# Minibinder design against 50S ribosomal protein L30

The target was 50S ribosomal protein L30 from Candidatus Bathyarchaeota archaeon.

Target sequence: MAQIQSRAGCLLAVRVRGSSGVDDHTENILKTLGLKRVNMAKIFEDTPEIRGALRKVKDRVFWSEANSQILTKLFKARSNITDEYVKERFGVDIQNLSEMLTSGKLKPQELEAKGLKTIFHLHPPKGGFRGSLKNPEGRGGEVGYRRESFKQTIERMI

Starting binder: NKEIRRRAEELLEALDTLPLEKALKAVKTNLHKMFDIADKYDDEDSDRMVQNRVYALTNLNDLAKSKDPKKQKKYVKKIKKYARKVLKILDAQ

Co-folded model of the target and the binder:
Amino acid sequence: MAQIQSRAGCLLAVRVRGSSGVDDHTENILKTLGLKRVNMAKIFEDTPEIRGALRKVKDRVFWSEANSQILTKLFKARSNITDEYVKERFGVDIQNLSEMLTSGKLKPQELEAKGLKTIFHLHPPKGGFRGSLKNPEGRGGEVGYRRESFKQTIERMI
Amino acid sequence: NKEIRRRAEELLEALDTLPLEKALKAVKTNLHKMFDIADKYDDEDSDRMVQNRVYALTNLNDLAKSKDPKKQKKYVKKIKKYARKVLKILDAQ
């Protein structure tokens, strides 16, 4: 029996292009995802439905599987929570909360149920984007699914 | 918009009147409340105000980490600058 662990974690997506020149269908998907503004980021459960939605808006967002160190930095820098706040609600600190999210032990919806936000406002990347916002990573750009370059870009926005 | 103005004014007052540690908490709370409100709107003025609030929060995070009084003064000045830009955007409406 093959392991099913590949979808137990979460995704982090960031919107990088505004509404100008975007058709209504694409903008509706972005709004349904909760990515209403440039530089908004959201934590998603890793599901085929979410991956499918991110593919439909691939020209407007960059995204990848979330990493617990990145989520910890994100929570500490861009949300109004503390280790004490998280301990009261989940019995763990922010780092352990991030590990539970990326391992799939905790779903983003459970954060929302206890009043924690999964949407964040990020700073534009310090030093700017290295590539075009109109191209995917493989063609000298920044959008779409990202791998190792995801961490480098997102950390300059936190 | 009246709530966003009130929050911006409260954070400015906190920076002028409270000890640093209490001011940090008050500023952080007000900035995040302003984000909550701004997420209800979808226009260019809201986008510009959100951007300034992001910059203010970035300087607040740097302020919280700094032990250098000169750097602390710079970060406070920057937080005030971005809060005042939000107020200017509201005043231009």

All structures and binding effects described here were computed with a structure prediction model, and none was measured in a laboratory.

## Across the binding face

The first candidate combined Asp42Gly, Asp47Glu and Leu57Val, and was predicted to weaken binding greatly relative to its parent, the starting design. In the parent, binder Asp42, in a loop, formed a salt bridge with target Lys31. On helix 3, binder Asp47 paired with target Arg37, and Leu57 rested against target Arg78. The candidate could not be placed reliably on the target, so its contacts were unknown. The missing charge, the longer acid or the shorter hydrophobic side chain could each have been responsible.

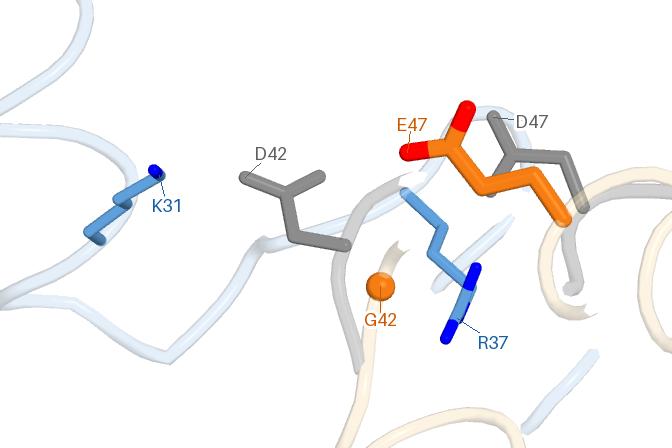
Asp47Glu and Asp42Gly overlaid on the parent's pose near target Lys31 and Arg37, with old side chains in gray, new ones in orange and target residues in blue. These views use one predicted model apiece and draw its polar contacts as dashes; some don't hold up in repeat predictions, and the text doesn't count them.

His32Thr, Val50Lys and Tyr55Ala together brought a large predicted loss. Binder His32, on helix 2, had lain against target Ser79 and Asn80. On helix 3, Val50 had met target Arg37 and His121, and Tyr55 had covered target His123 and Pro124. No dependable complex emerged. Removing rings probably cost packing, and a lysine beside Arg37 may have been repelled, but these effects could not be separated.

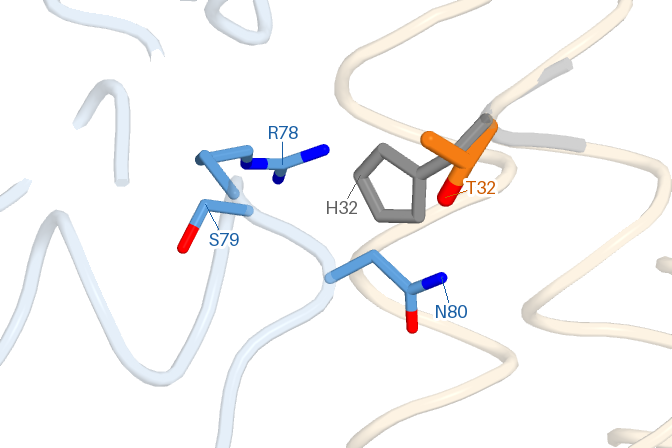
His32Thr overlaid on the parent's pose, with target Arg78, Ser79 and Asn80.

Lys2Pro, at the start of binder helix 1, was predicted to diminish binding sharply. Lys2 had no consistent contact with the target, yet the candidate's placement became uncertain. Proline may have altered how the helix began, but the contacts did not explain the result.

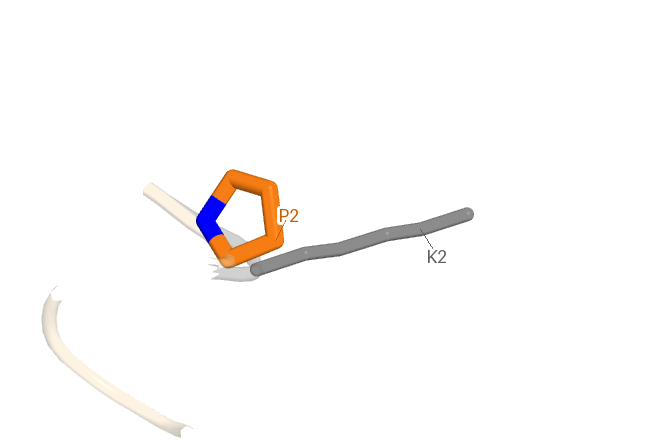
Lys2Pro overlaid on the parent's pose, with no target residue near enough to draw.

## Around target Arg37 and His121

With the starting design still the parent, Ala38Glu gave a large predicted loss. Binder Ala38, on helix 2, had hydrogen-bonded to target Arg37 through its backbone. Although glutamate can pair with arginine, the model found no convincing arrangement for this candidate. The larger side chain may not have fitted, or may have crowded negative charge beside binder Asp39.

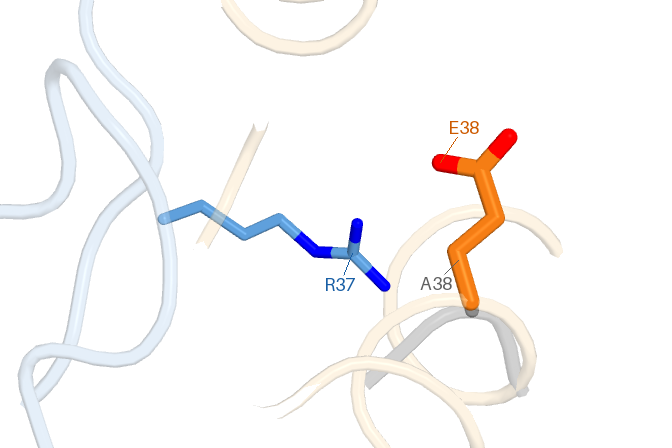
Ala38Glu overlaid on the parent's pose beside target Arg37.

Val54Leu was predicted to weaken binding severely. Binder Val54, on helix 3, had nestled against target His121 and His123 while its backbone hydrogen-bonded to target Arg78. The leucine candidate had no well-defined position on the target. Since both residues are hydrophobic, the likely difficulty was shape: leucine reaches farther and may have held the helix away.

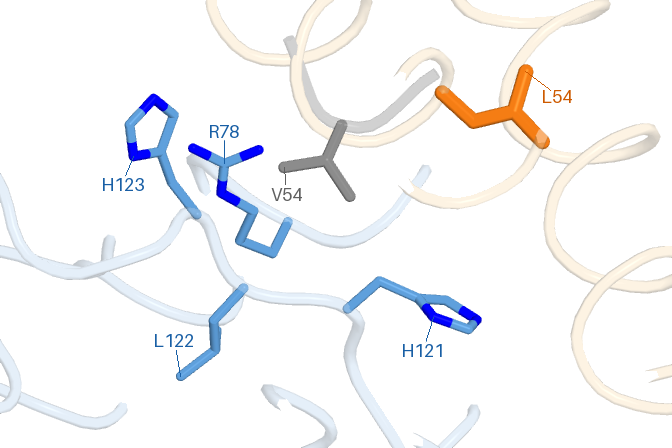
Val54Leu overlaid on the parent's pose among target Arg78, His121, Leu122 and His123.

A large predicted loss followed Asp47Tyr. The substitution removed the charge behind the binder's salt bridge to target Arg37, and no trustworthy complex was modelled. Both candidates that changed Asp47 fared poorly, which was consistent with a preference for a short acid, although glutamate had not been tested alone.

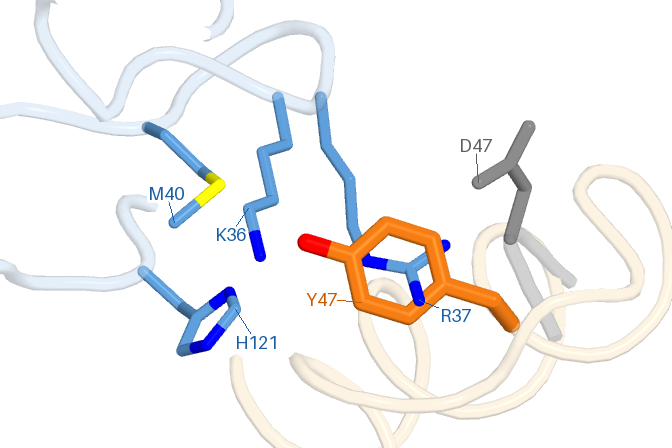
Asp47Tyr overlaid on the parent's pose, with target Lys36, Arg37, Met40 and His121.

Ser46Ala, on binder helix 3, was predicted to diminish binding greatly. Ser46 had only grazed target Arg37, but with alanine the binder lacked a reliable placement. The hydroxyl may have supported the polar network around that arginine more than its marginal contact suggested.

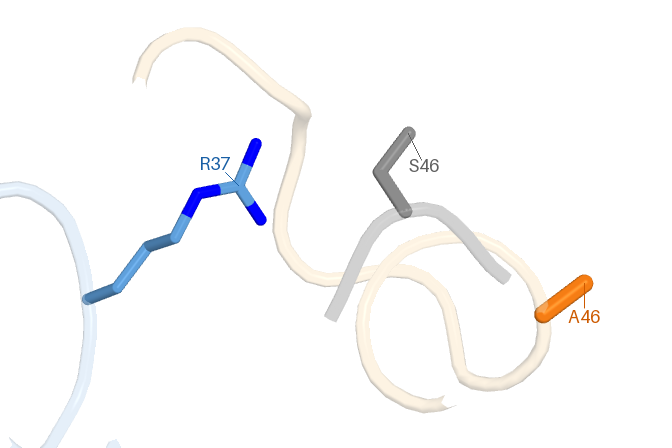
Ser46Ala overlaid on the parent's pose next to target Arg37.

## Helix 4, outside the contact surface

Lys77Arg, on binder helix 4, produced a large predicted gain and became the parent. Neither lysine nor arginine made a persistent contact with the target. Elsewhere, binder Asp39 came to touch target Ile119, while the backbone hydrogen bond from Tyr41 to target Arg37 and the salt bridge from Asp42 to target Lys31 disappeared. These shifts did not account for the gain. Arginine may have stabilized the binder's own fold.

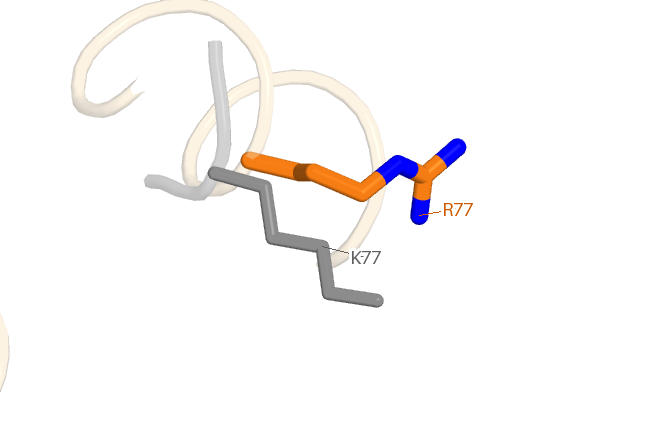
Binder Lys77Arg, with no target residue close enough to appear.

## Around target Ala77 and Arg78

Asp36Val, Thr58Tyr and Asn61Glu, added to the new parent, were predicted to weaken binding greatly. Binder Asp36 had formed a salt bridge with target Lys117, Thr58 had hydrogen-bonded to target Arg78 and touched His123, and Asn61 had hydrogen-bonded to the backbone of target Ala77. The candidate's binding mode was unresolved. Valine lacks the charge, tyrosine is far bulkier than threonine, and glutamate cannot donate a hydrogen bond as asparagine does, so any of them could have contributed.

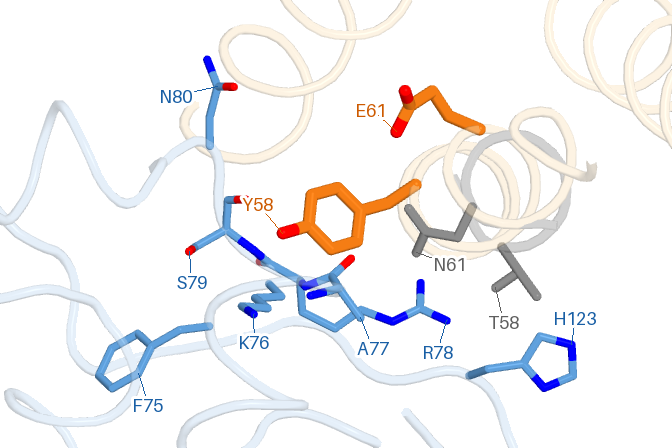
Thr58Tyr and Asn61Glu overlaid on the parent's pose, with target Phe75 through Asn80 and His123.

Leu57Asn alone gave a predicted loss and was not kept. Binder Leu57 had leaned on target Arg78, whereas asparagine hydrogen-bonded to the backbone of target Ala77. Binder His32 gained contact with target Arg78 and Asn61 with target Ala77, while Tyr55 left target Pro124. The new hydrogen bond apparently did not make up for the lost packing in this setting.

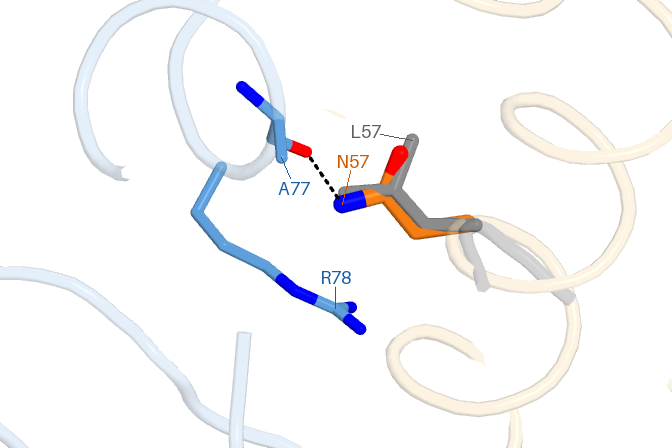
Leu57Asn beside target Ala77 and Arg78.

The combination of His32Phe, Arg53Leu and Leu57Asn was predicted to boost binding, and it became the parent, with Lys77Arg retained. Binder Phe32 kept histidine's contacts with target Ser79 and Asn80 and also reached Arg78. Asn57 again bonded to the backbone of target Ala77, but now also hydrogen-bonded to Arg78 and lay against it. Binder position 53 had no regular target contact before or after.

Elsewhere, binder Lys28 gained a hydrogen bond to the backbone of target Ser79, and Tyr55 lost contact with target Pro124. Binder Asp39 gave up target Lys117 and Ile119 for a backbone hydrogen bond to target Lys36 and a salt bridge with Arg37, both also seen in the starting design. Because Leu57Asn alone had been unfavorable, the gain presumably required one or both of its companions. Phenylalanine may have helped hold Arg78 within the asparagine's reach, but its share could not be separated from that of Leu53.

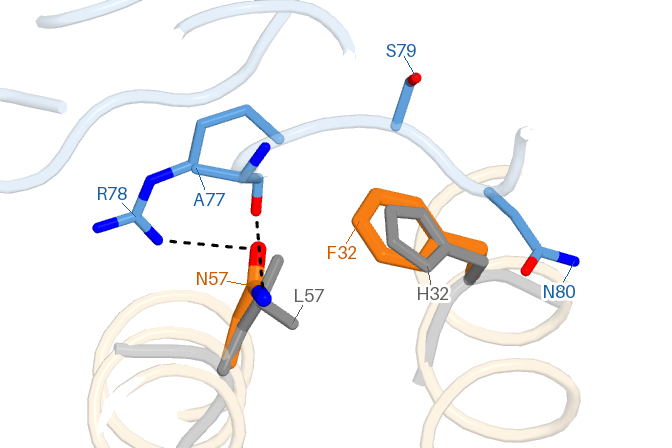
His32Phe and Leu57Asn with target Ala77, Arg78, Ser79 and Asn80.

## Along binder helices 2 and 3

On this parent, Val50Met caused a large predicted loss. Binder Val50 had fitted against target Arg37 and His121, and the methionine candidate could not be positioned with any certainty. Like the lysine tried earlier in combination, methionine is long and flexible, but it is uncharged, which suggested that size or shape mattered here even without repulsion.

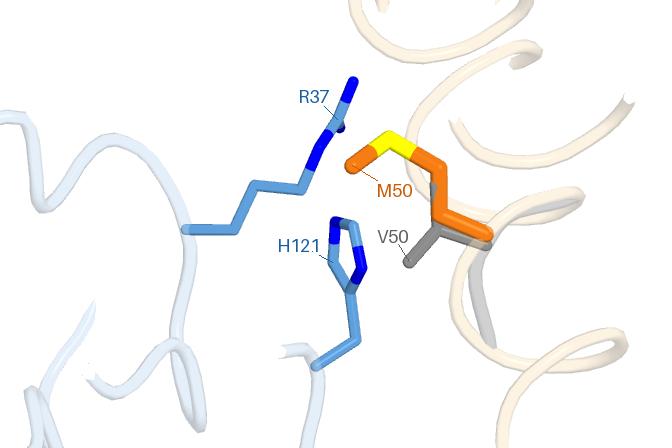
Val50Met overlaid on the parent's pose near target Arg37 and His121.

Thr58Val was predicted to diminish binding steeply. Binder Thr58 had hydrogen-bonded to target Arg78 while resting on target His123, and its replacement left no credible complex. Valine has nearly the same shape, with a methyl in place of the hydroxyl, so the hydrogen bond was probably what mattered. Tyrosine, tried earlier in combination, would have held its hydroxyl much farther out.

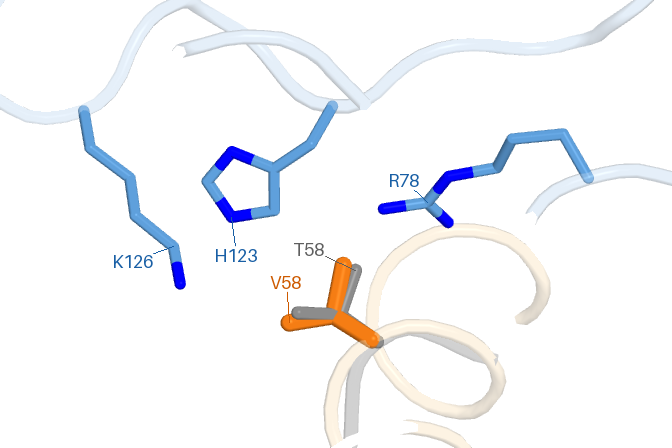
Thr58Val overlaid on the parent's pose, with target Arg78, His123 and Lys126.

For Lys28Met, the outcome was a large predicted loss. Binder Lys28, on helix 2, had hydrogen-bonded to the backbone of target Lys76 and Ser79 and lain along Asn80. The candidate's own contacts could not be established. Methionine offers similar length but no ammonium group to donate to backbone carbonyls, which suggested that packing alone was insufficient.

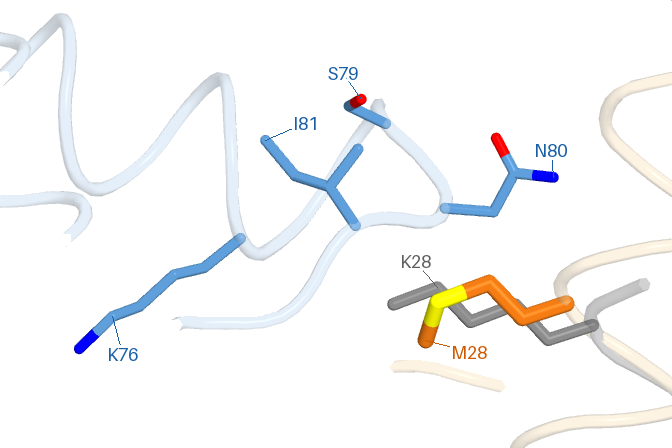
Lys28Met with target Lys76, Ser79, Asn80 and Ile81.

Phe32Lys was predicted to weaken binding greatly. The binder's ring had spread over target Arg78, Ser79 and Asn80, and with lysine the model settled on no clear arrangement. Losing a flat surface and adding positive charge near Arg78 were both plausible causes. Histidine and phenylalanine had each supported a complex here, whereas the candidates carrying threonine or lysine had not.

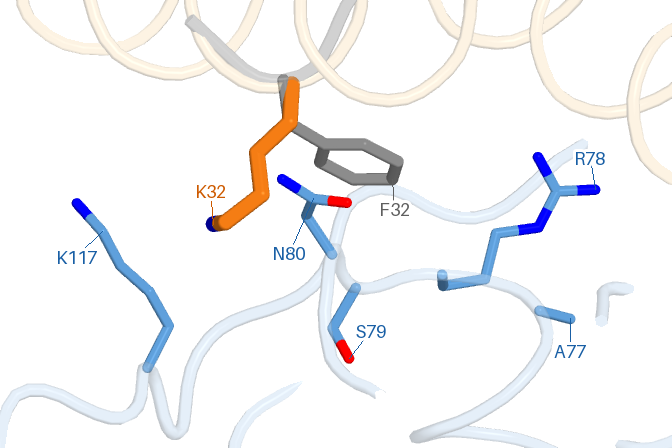
Phe32Lys overlaid on the parent's pose, with target Ala77 through Asn80 and Lys117.

## The interface as a whole

The best design carried His32Phe, Arg53Leu, Leu57Asn and Lys77Arg. It showed a large predicted gain over the start, and its interface was modelled with confidence.

Final binder: NKEIRRRAEELLEALDTLPLEKALKAVKTNLFKMFDIADKYDDEDSDRMVQNLVYANTNLNDLAKSKDPKKQKKYVRKIKKYARKVLKILDAQ

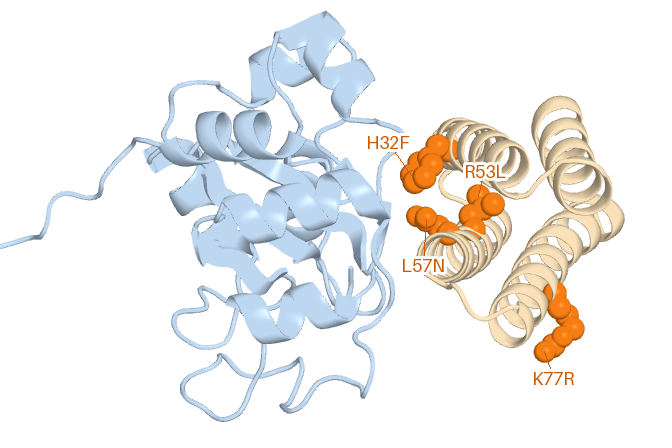
The final complex, with the target in pale blue, the binder in pale orange and the side chains that differ from the start as orange spheres.

The predictions favored a binder that met target Arg37 with short acids and polar groups. In the final design, binder Asp39 and Asp47 formed salt bridges with it, and Ser46 and the backbones of Ala38 and Tyr41 supplied hydrogen bonds. Binder Asp36 paired with target Lys117. Against target His121 and His123, the predictions favored compact valines at binder positions 50 and 54, accompanied by the rings of Phe35 and Tyr55.

Along target Lys76 to Asn80, they favored hydrogen-bonding side chains, namely binder Lys28, Thr58 and Asn61, beside an aromatic ring at position 32. Asn57 was favored only in the company of Phe32 and Leu53. The evidence for Asp36, Tyr55 and Asn61 came from contacts and combined substitutions, and that for Phe35 and Asp39 from contacts alone.

The predictions disfavored longer side chains at binder positions 38, 50 and 54, loss of the hydroxyl at 46 or 58, loss of the charge at 28 or 47, and lysine at 32. Outside the contact surface, they favored arginine at binder position 77 and disfavored proline at position 2, for reasons the contacts did not reveal.